Scientist: Which surface does this nanobody cover on its target, ribonuclease P protein component 4 from TACK group archaea?

The target sequence: MRELARERIDILFNMAVKVYPHNKELARRYVFLAFKIAMRARIRIPRRWRWRYCKKCFSPMIPGVNALVRIKPKGESYIVIHCLDCGNIYRIPLKRRDRGR

The starting nanobody: QVQLVESGGGLVQPGGSLRLSCVDSRSISGDYMGNWYRQAPGKERELVAALLFDGVPIYADSVKGRFTISRDNAKNTVYLQMRDLKPEDTAVYYCNLIYDDDDDDDPWGQGTQVTVSS

Predicted starting complex, target first:
């Protein structure tokens, strides 16, 4: 059951990315459905997609198309993803911080 | 047991080039991200390049246009091609791989020293 849910989520995200240039609303519907499947199956969205959709507007975030992606190297090293469809900004650490304080 | 090995560092003159390699001894199936960090003496370790799961490269502004991150999945290797090296690029360079289904926090390796001096 969980493996089937992961397969469906992957299919929906791929469809969302493919359709986005032609139908943004349909792309959002695919992403939202993938999100709902993950919630019902009590699984996390796979890491490869977790940072590739906007949790506010459910647009797929496609670098160079509707998302700006940059590195913030000083201080905390992380990726910044800016959803251009709704303006929301995400900060994603790539390596977990050192465990010692 | 698991060990990431960085290599390819050395001493170069300003304007020179080096290609760093990051090899993971694990037999990997599935998607992963490759990341390169650097740390100069007395400074914080900083992220300079990342390769997203789908192969999209992202760079810090300080290296954009000069560094190229790539991978060879057949060899489980991530590369950092550095061109037009400057004295401020002098640092120990470290790699990190992030796998789709792995949340473990790997220890840093020894890194590879890059020294740029005239």
């Amino acid at each position: 059951m969980r493996e089937l849910a992961r397969e469906r989520i992957d299919i929906l995200f791929n469809m969302a990315v493919k359709v986005y240039p032609h139908n943004k609303e349909l792309a959002r519907r695919y992403v939202f459905l993938a999100f709902k499947i993950a919630m019902r199956a009590r699984i996390r969205i796979p890491r490869r997609w977790r940072w590739r959709y906007c949790k506010k507007c459910f647009s797929p975030m496609i670098p160079g198309v509707n998302a700006l992606v940059r590195i913030k190297p000083k201080g905390e090293s992380y990726i910044v993803i800016h959803c251009l469809d709704c303006g929301n900004i995400y900060r994603i650490p790539l390596k977990r911080r050192d465990r010692g304080r | 047991q698991v060990q990431l090995v960085e290599s390819g560092g050395g001493l170069v003159q300003p304007g020179g080039s080096l290609r760093l390699s990051c090899v993971d001894s694990r037999s990997i199936s599935g998607d992963y991200m490759g990341n390169w960090y650097r740390q100069a003496p007395g400074k914080e370790r900083e992220l300079v390049a990342a390769l997203l799961f789908d192969g999209v490269p992202i760079y810090a502004d300080s290296v954009k246009g000069r560094f190229t991150i790539s991978r060879d999945n057949a060899k489980n290797t991530v590369y950092l091609q550095m061109r037009d090296l400057k004295p401020e690029d002098t640092a120990v360079y470290y790699c990190n791989l992030i796998y789709d289904d792995d949340d473990d926090d790997d220890p840093w390796g020894q890194g590879t020293q890059v020294t740029v001096s005239s």

Colleague: It covers an arginine-rich helical stretch around the target's Arg47, Arg48 and Trp51, and neighboring strands bearing Val69, Ile71 and Ile79. Every structure and outcome here is computed rather than measured, with binding predicted from a model's interface score. Numbering is sequential along each chain, without an antibody scheme.

Scientist: What does the first step, Ile58Val + Asp103Tyr, do?

Colleague: It is predicted to stabilize the complex, and becomes the current lead. In CDR2, the smaller Val58 keeps isoleucine's contacts with target Val69, Arg70 and Ile71, and adds Ile79. In CDR3, Tyr103 trades salt bridges to target Arg44 and Arg47 for packing against Lys95. The nanobody's framework also gains hydrogen bonds to the target's backbone at Pro73 and Gly75. Either mutation could be responsible.

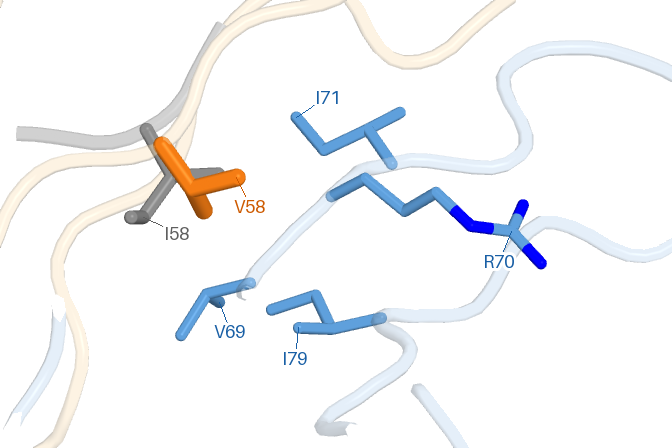
Ile58Val beside target Val69, Arg70, Ile71 and Ile79, with the old side chain gray, the new one orange and target residues blue. The close-ups each come from a single predicted structure, whose polar contacts are dashed; some don't hold up in repeat predictions, and the text doesn't count them.

Scientist: How does Leu52Met + Asp54Asn compare with that lead?

Colleague: It is far inferior by the score. Met52 rests on target Ile79 as leucine does, but neutral Asn54 cannot keep the salt bridge to target Arg52, and the nanobody's Phe53 comes off target Arg47. Both losses may matter.

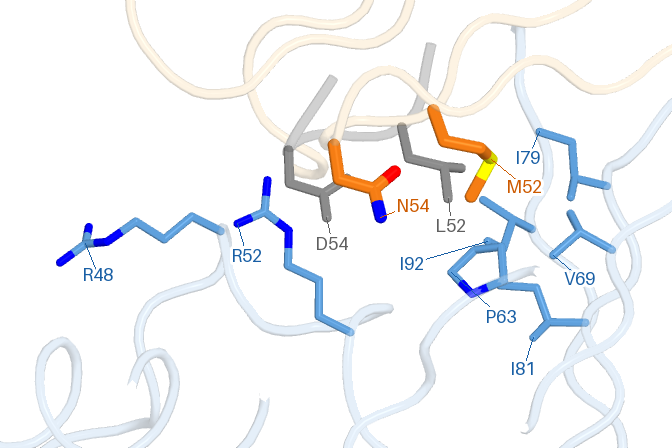
Leu52Met + Asp54Asn near target Arg52, Pro63 and Ile79.

Scientist: And Phe53Leu + Val58Pro?

Colleague: That pair is predicted to destabilize the complex greatly, leaving no reliable pose to inspect. Leucine removes the ring lying against target Arg47 and Trp51, while proline may distort the backbone facing the target's strands.

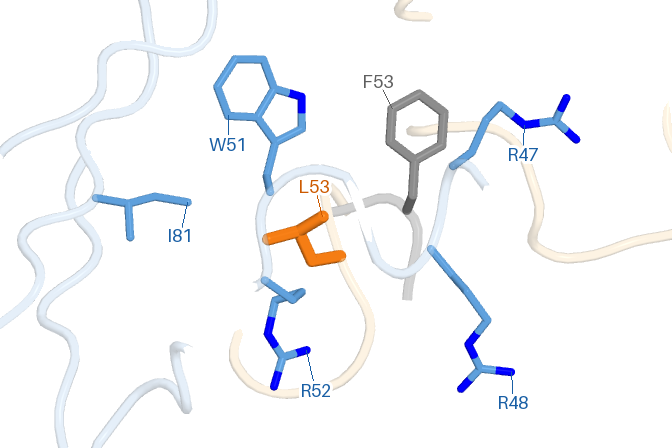
Phe53Leu, overlaid on the earlier pose, near target Arg47, Arg48 and Trp51.

Scientist: What about Met33Thr + Val58Tyr?

Colleague: It is also far inferior by the score, and the model cannot place it with confidence. In the lead, CDR1's Met33 reaches target Leu94. Threonine may be too short for that, or tyrosine too bulky for valine's place against target Val69 and Ile71.

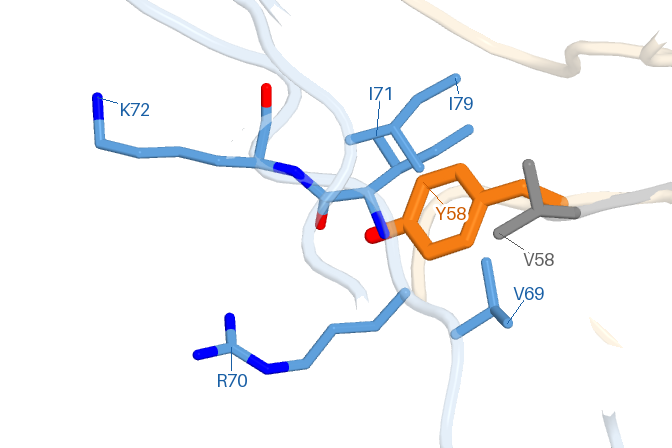
Val58Tyr, overlaid on the earlier pose, near target Val69, Arg70, Ile71 and Ile79.

Scientist: What happens with Asp104Ser + Asp105Asn in CDR3?

Colleague: The prediction hardly moves, so the lead stays. Position 104 has no lasting contact either way, and position 105 goes from leaning on target Arg97 to grazing Arg96. These charges seem to contribute little, even on so basic a target.

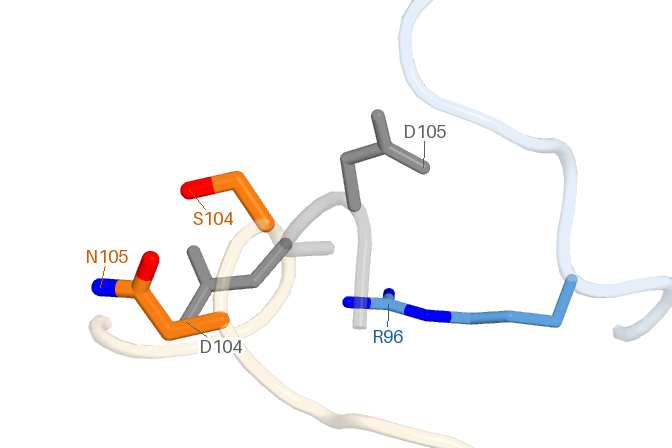
Asp104Ser + Asp105Asn near target Arg96, with the old binder overlaid on the new pose.

Scientist: How does Leu52Tyr + Phe53Tyr fare?

Colleague: By the score, it is inferior. Tyr52 leaves target Ile79 for Pro63, Val69 and Ile81, and hydrogen-bonds to the Trp51 backbone. Tyr53 shifts from target Arg47 and Trp51 to Arg48, and framework contacts with target Pro73 disappear. The larger side chains may gain local contacts at the expense of the overall fit.

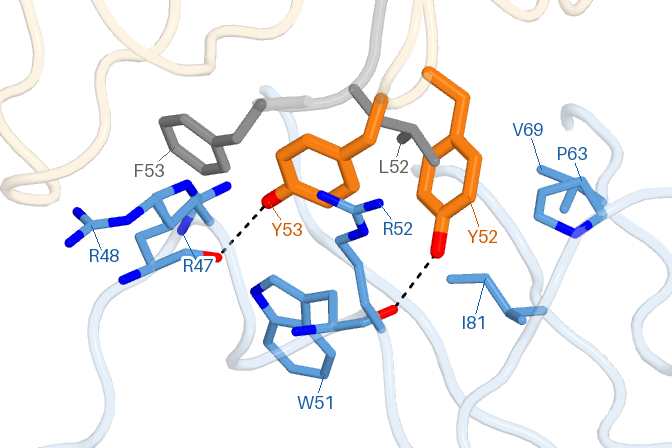
Leu52Tyr + Phe53Tyr among target Arg48, Trp51, Pro63, Val69 and Ile81.

Scientist: And Ala50Leu + Tyr103Glu?

Colleague: It comes out about level, and isn't kept. Leu50 packs against target Ile71 and Ile79, which alanine only brushes, but the nanobody's Leu52 loses Ile79. Glu103 gives up target Lys95 and just skims Arg47. Gains and losses may cancel.

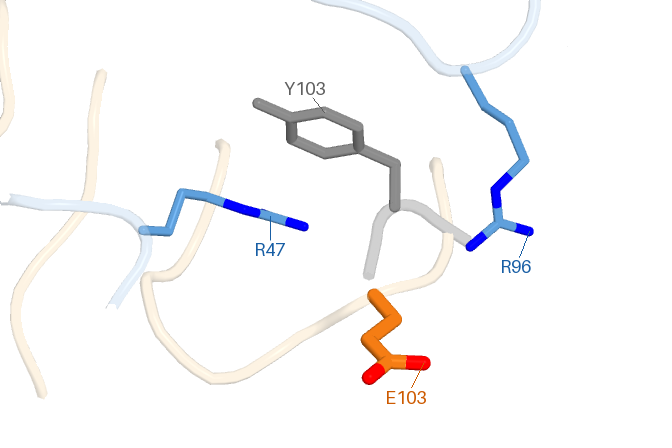
Tyr103Glu near target Arg47 and Arg96, with the old binder overlaid on the new pose.

Scientist: What comes of Asp54Gln + Val58Ile?

Colleague: Together they are predicted to destabilize the complex. Gln54 turns the salt bridge with target Arg52 into a hydrogen bond. The restored Ile58 keeps target Val69, Ile71 and Ile79 but loses Arg70. That fits a preference for valine, without isolating it.

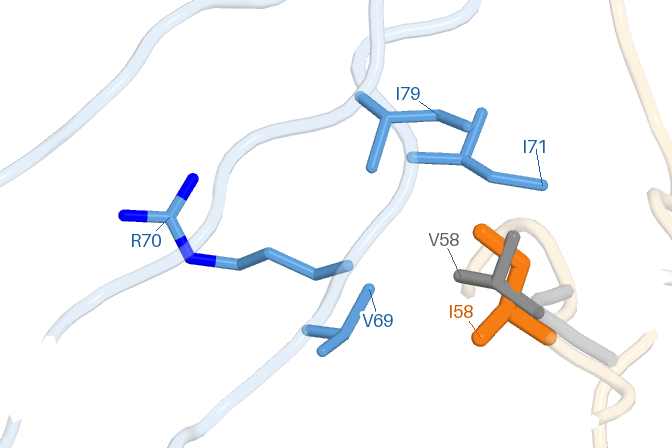
Val58Ile beside target Val69, Arg70, Ile71 and Ile79.

Scientist: Does Tyr59Phe + Asp105Leu change anything?

Colleague: By the score it is essentially a tie, so the lead stands. Either ring at CDR2 position 59 only grazes target Ile71. Leu105 spreads across target Lys95, Arg96 and Arg97, where aspartate meets just Arg97, but extra packing against these flexible side chains apparently earns little.

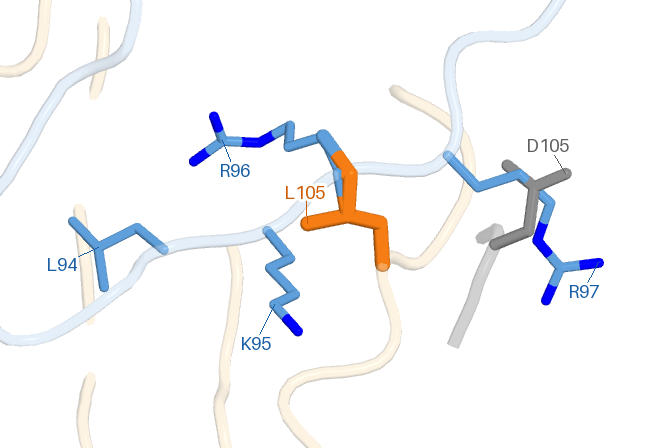
Asp105Leu near target Lys95, Arg96 and Arg97, with the old binder overlaid on the new pose.

Scientist: What about Phe53Tyr + Asp54Gly?

Colleague: That step is inferior by the score. Tyr53 keeps target Arg47 and adds Arg48, but again loses Trp51. Gly54 has no side chain to pair with target Arg52. The cost could come from either.

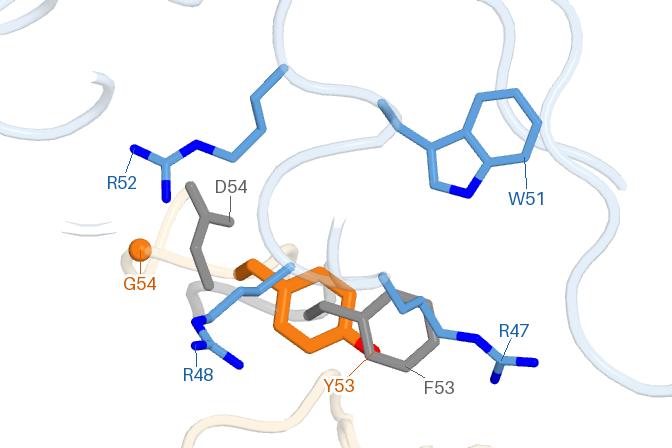
Phe53Tyr + Asp54Gly near target Arg47, Arg48, Trp51 and Arg52.

Scientist: And Asp54Glu + Tyr99Leu?

Colleague: This is predicted to destabilize the complex. Glu54 keeps the charge, yet lies against target Arg52 without a salt bridge. In CDR3, Leu99 loses the backbone hydrogen bond that Tyr99 makes to target Arg47, perhaps because the side chain influences the loop's shape.

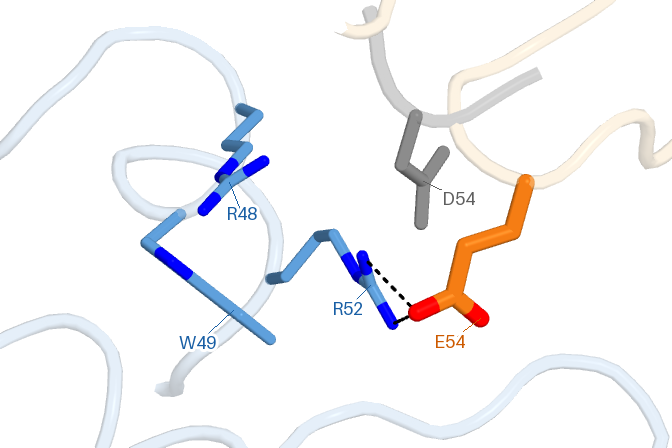
Asp54Glu near target Arg48, Trp49 and Arg52.

Scientist: How does Asp31Thr + Phe53Val do?

Colleague: It proves inferior by the score. In CDR1, Thr31 drops aspartate's contact with target Arg48. Val53 touches Arg48 instead of Arg47 and Trp51, and the framework loses target Pro73 and Ser77. A small branched side chain probably cannot fill the ring's place.

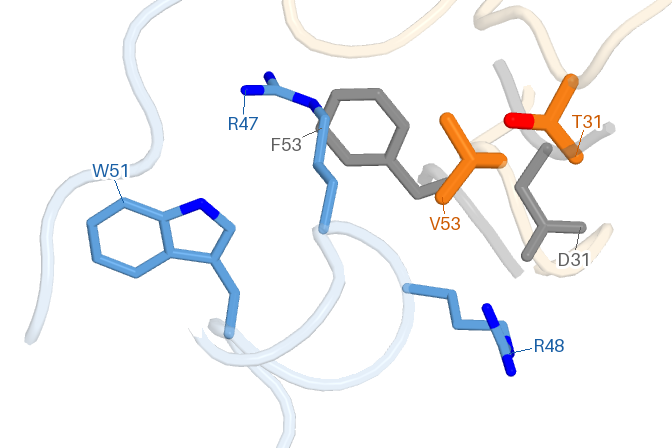
Asp31Thr + Phe53Val near target Arg47, Arg48 and Trp51.

Scientist: What does Leu52Tyr + Asp101Gln give?

Colleague: It is predicted to destabilize the complex. Tyr52 again abandons target Ile79, this time lying against Arg52 and hydrogen-bonding to the backbone of Arg47 and Arg48. CDR3's Gln101 swaps salt bridges with target Arg44 and Arg50 for a backbone hydrogen bond to Arg47. The new hydrogen bonds apparently don't make up for what is lost.

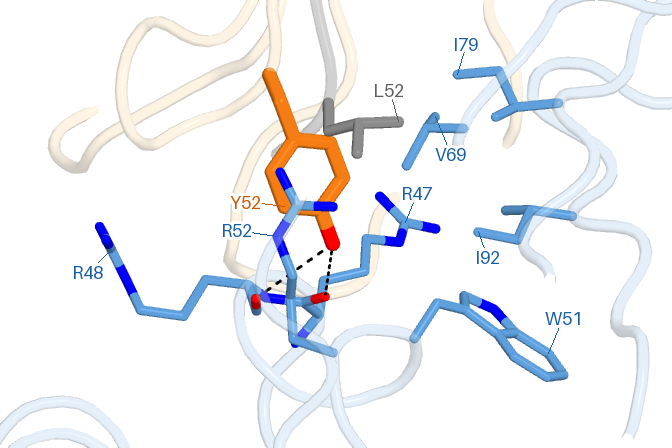
Leu52Tyr among target Arg47, Arg48, Arg52 and Ile79.

Scientist: And Asp100Gln + Asp101Tyr?

Colleague: This pair is superior by the score, and both mutations join the current lead. Asp100 hardly reaches target Arg47, whereas the longer Gln100 packs against Pro46 and Arg47 and hydrogen-bonds to the backbone of Arg47 and Arg48. Tyr101 has no consistent contact in this pose, so the salt bridges from that position look dispensable. The contacts point to glutamine, though the two arrive together.

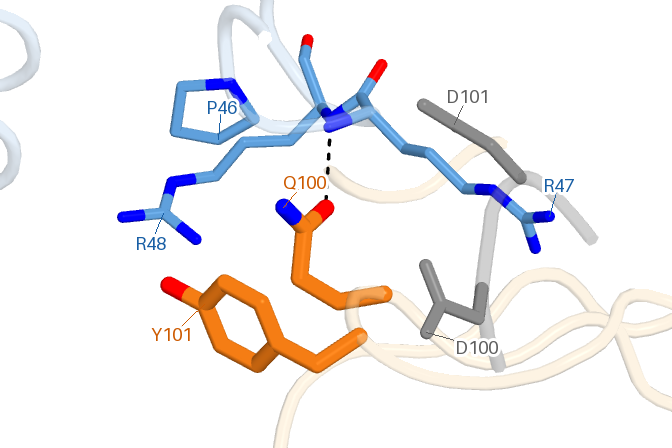
Asp100Gln + Asp101Tyr near target Pro46, Arg47 and Arg48, with the old binder overlaid on the new pose.

Scientist: How does Met33Phe + Asp106Val compare with the new lead?

Colleague: It is predicted to destabilize the complex severely, and no dependable pose emerges. In the lead, Met33 rests on target Trp51, and CDR3's Asp106 makes a backbone hydrogen bond to target Lys95. A rigid ring may not fit where methionine does, or valine may reshape the loop.

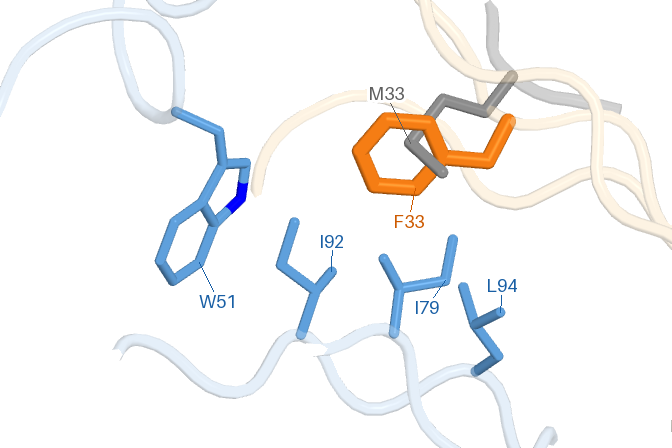
Met33Phe near target Trp51, Ile79, Ile92 and Leu94.

Scientist: What about Val56Thr + Gln100Asp?

Colleague: The score rates it inferior. In CDR2, Thr56 touches target Pro63 just as valine does. Asp100 keeps the hydrogen bonds to the target's backbone and even forms a salt bridge with Arg48, but loses the packing on Pro46 and Arg47. That suggests fit matters more than charge here, although the polar threonine may share the cost.

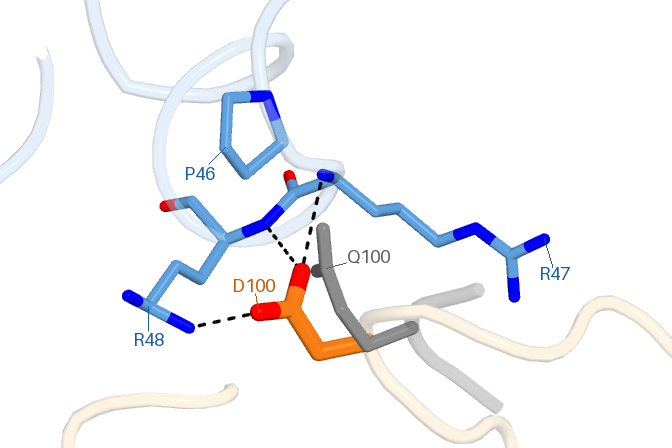
Gln100Asp beside target Pro46, Arg47 and Arg48.

Scientist: And Gln100Tyr + Asp102Asn?

Colleague: That is far inferior by the score. Tyr100 still packs against target Arg47 and makes a backbone hydrogen bond there, but loses Pro46 and Arg48. The nanobody's Tyr99 also loses its bond to Arg47. Position 102 only skims Arg47 before and after, so the bulky ring is the likelier cause, though the lost charge may count.

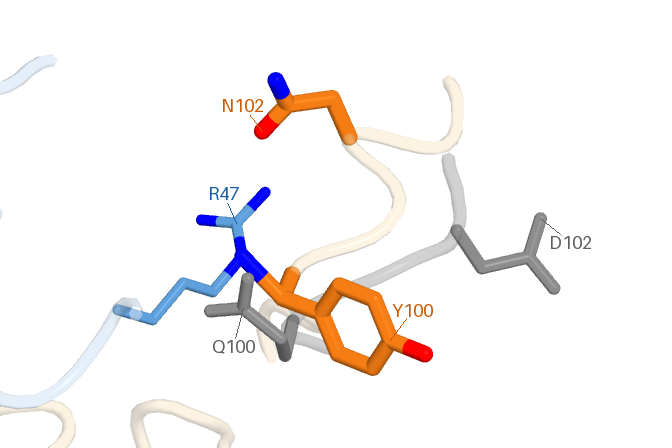
Gln100Tyr + Asp102Asn near target Arg47, with the old binder overlaid on the new pose.

Scientist: What does Gly30Ser + Asp54Gly do?

Colleague: It is predicted to stabilize the complex, and becomes the current lead. CDR1 position 30 has no persistent contact either way. Gly54 gives up the salt bridge to target Arg52, but the nanobody's Phe53 gains a backbone hydrogen bond to that residue, and its Leu52 gains target Val69. Glycine's flexibility may let CDR2 settle closer. The earlier Gly54 variant has Tyr53 and a different CDR3, so context seems to matter.

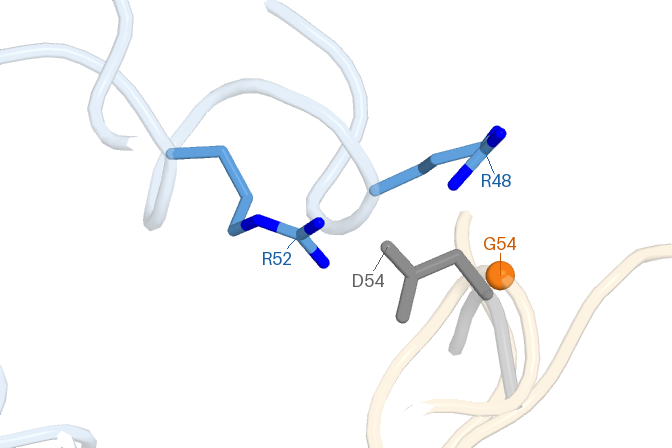
Asp54Gly near target Arg48 and Arg52.

Scientist: And Asn35Ser + Ala50Leu?

Colleague: A large destabilization is predicted. In CDR1, Ser35 loses asparagine's light touch on target Ile79 and Leu94. Leu50 adds Leu94 to alanine's contact with Ile79, but the nanobody's Phe53 and Ile98 both come off target Trp51. Since Leu50 appears in an earlier neutral pair, the cause may be serine, the combination or the changed lead.

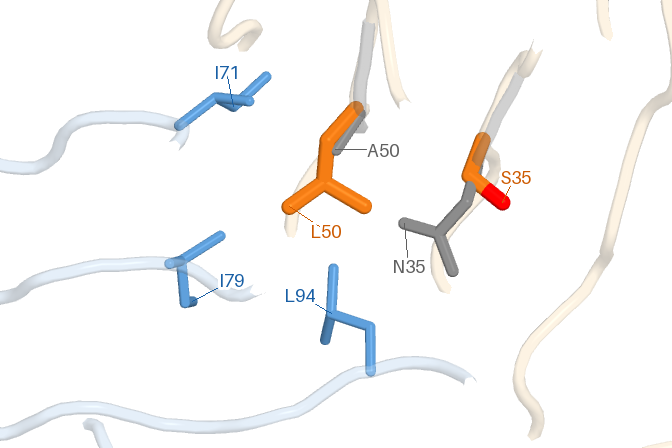
Asn35Ser + Ala50Leu near target Ile71, Ile79 and Leu94.

Scientist: Which design is best overall?

Colleague: It carries Gly30Ser + Asp54Gly + Ile58Val + Asp100Gln + Asp101Tyr + Asp103Tyr. It is far superior to the start by the score, with a confidently predicted interface.

Its sequence: QVQLVESGGGLVQPGGSLRLSCVDSRSISSDYMGNWYRQAPGKERELVAALLFGGVPVYADSVKGRFTISRDNAKNTVYLQMRDLKPEDTAVYYCNLIYQYDYDDDPWGQGTQVTVSS

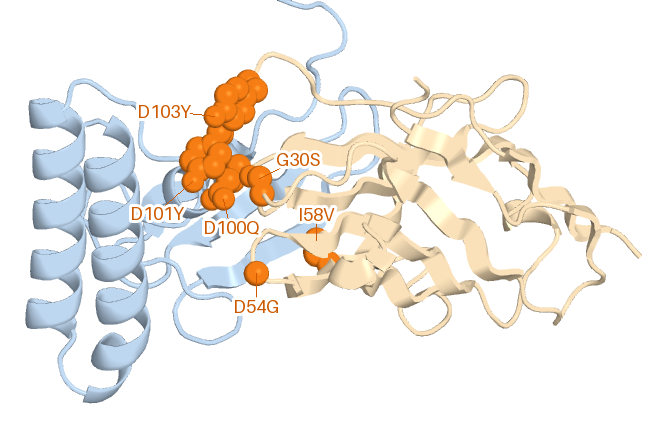
The whole final complex, with the target pale blue, the binder pale orange and side chains that differ from the start as orange spheres.

Scientist: So what does this target want from a binder?

Colleague: The predictions favor close nonpolar packing in two places. Around target Trp51, that means the binder's Phe53 ring, flanked by flexible Met33 and by Ile98. On the target's strands, it means modest aliphatic side chains, with the binder's Leu47, Ala50, Leu52 and Val58 covering Val69, Ile71 and Ile79.

They also favor backbone hydrogen bonds to target Arg47 from the binder's Tyr99 and Gln100, with a slender, neutral side chain at 100. In the final model, the binder's Tyr101 lies against target Arg6 and Pro46, its Asp31 pairs with Arg48, and its Asp102 and Asp106 pair with Arg47. Yet acidity alone isn't rewarded: the best design sheds aspartates at 54, 100, 101 and 103, and positions 104 and 105 seem tolerant.

The predictions argue against replacing the binder's Phe53 or Met33, putting tyrosine at 52, 58 or 100, putting proline at 58, and any change that pulls the binder off target Trp51. Mutations come in pairs throughout, so each single-position preference remains an inference.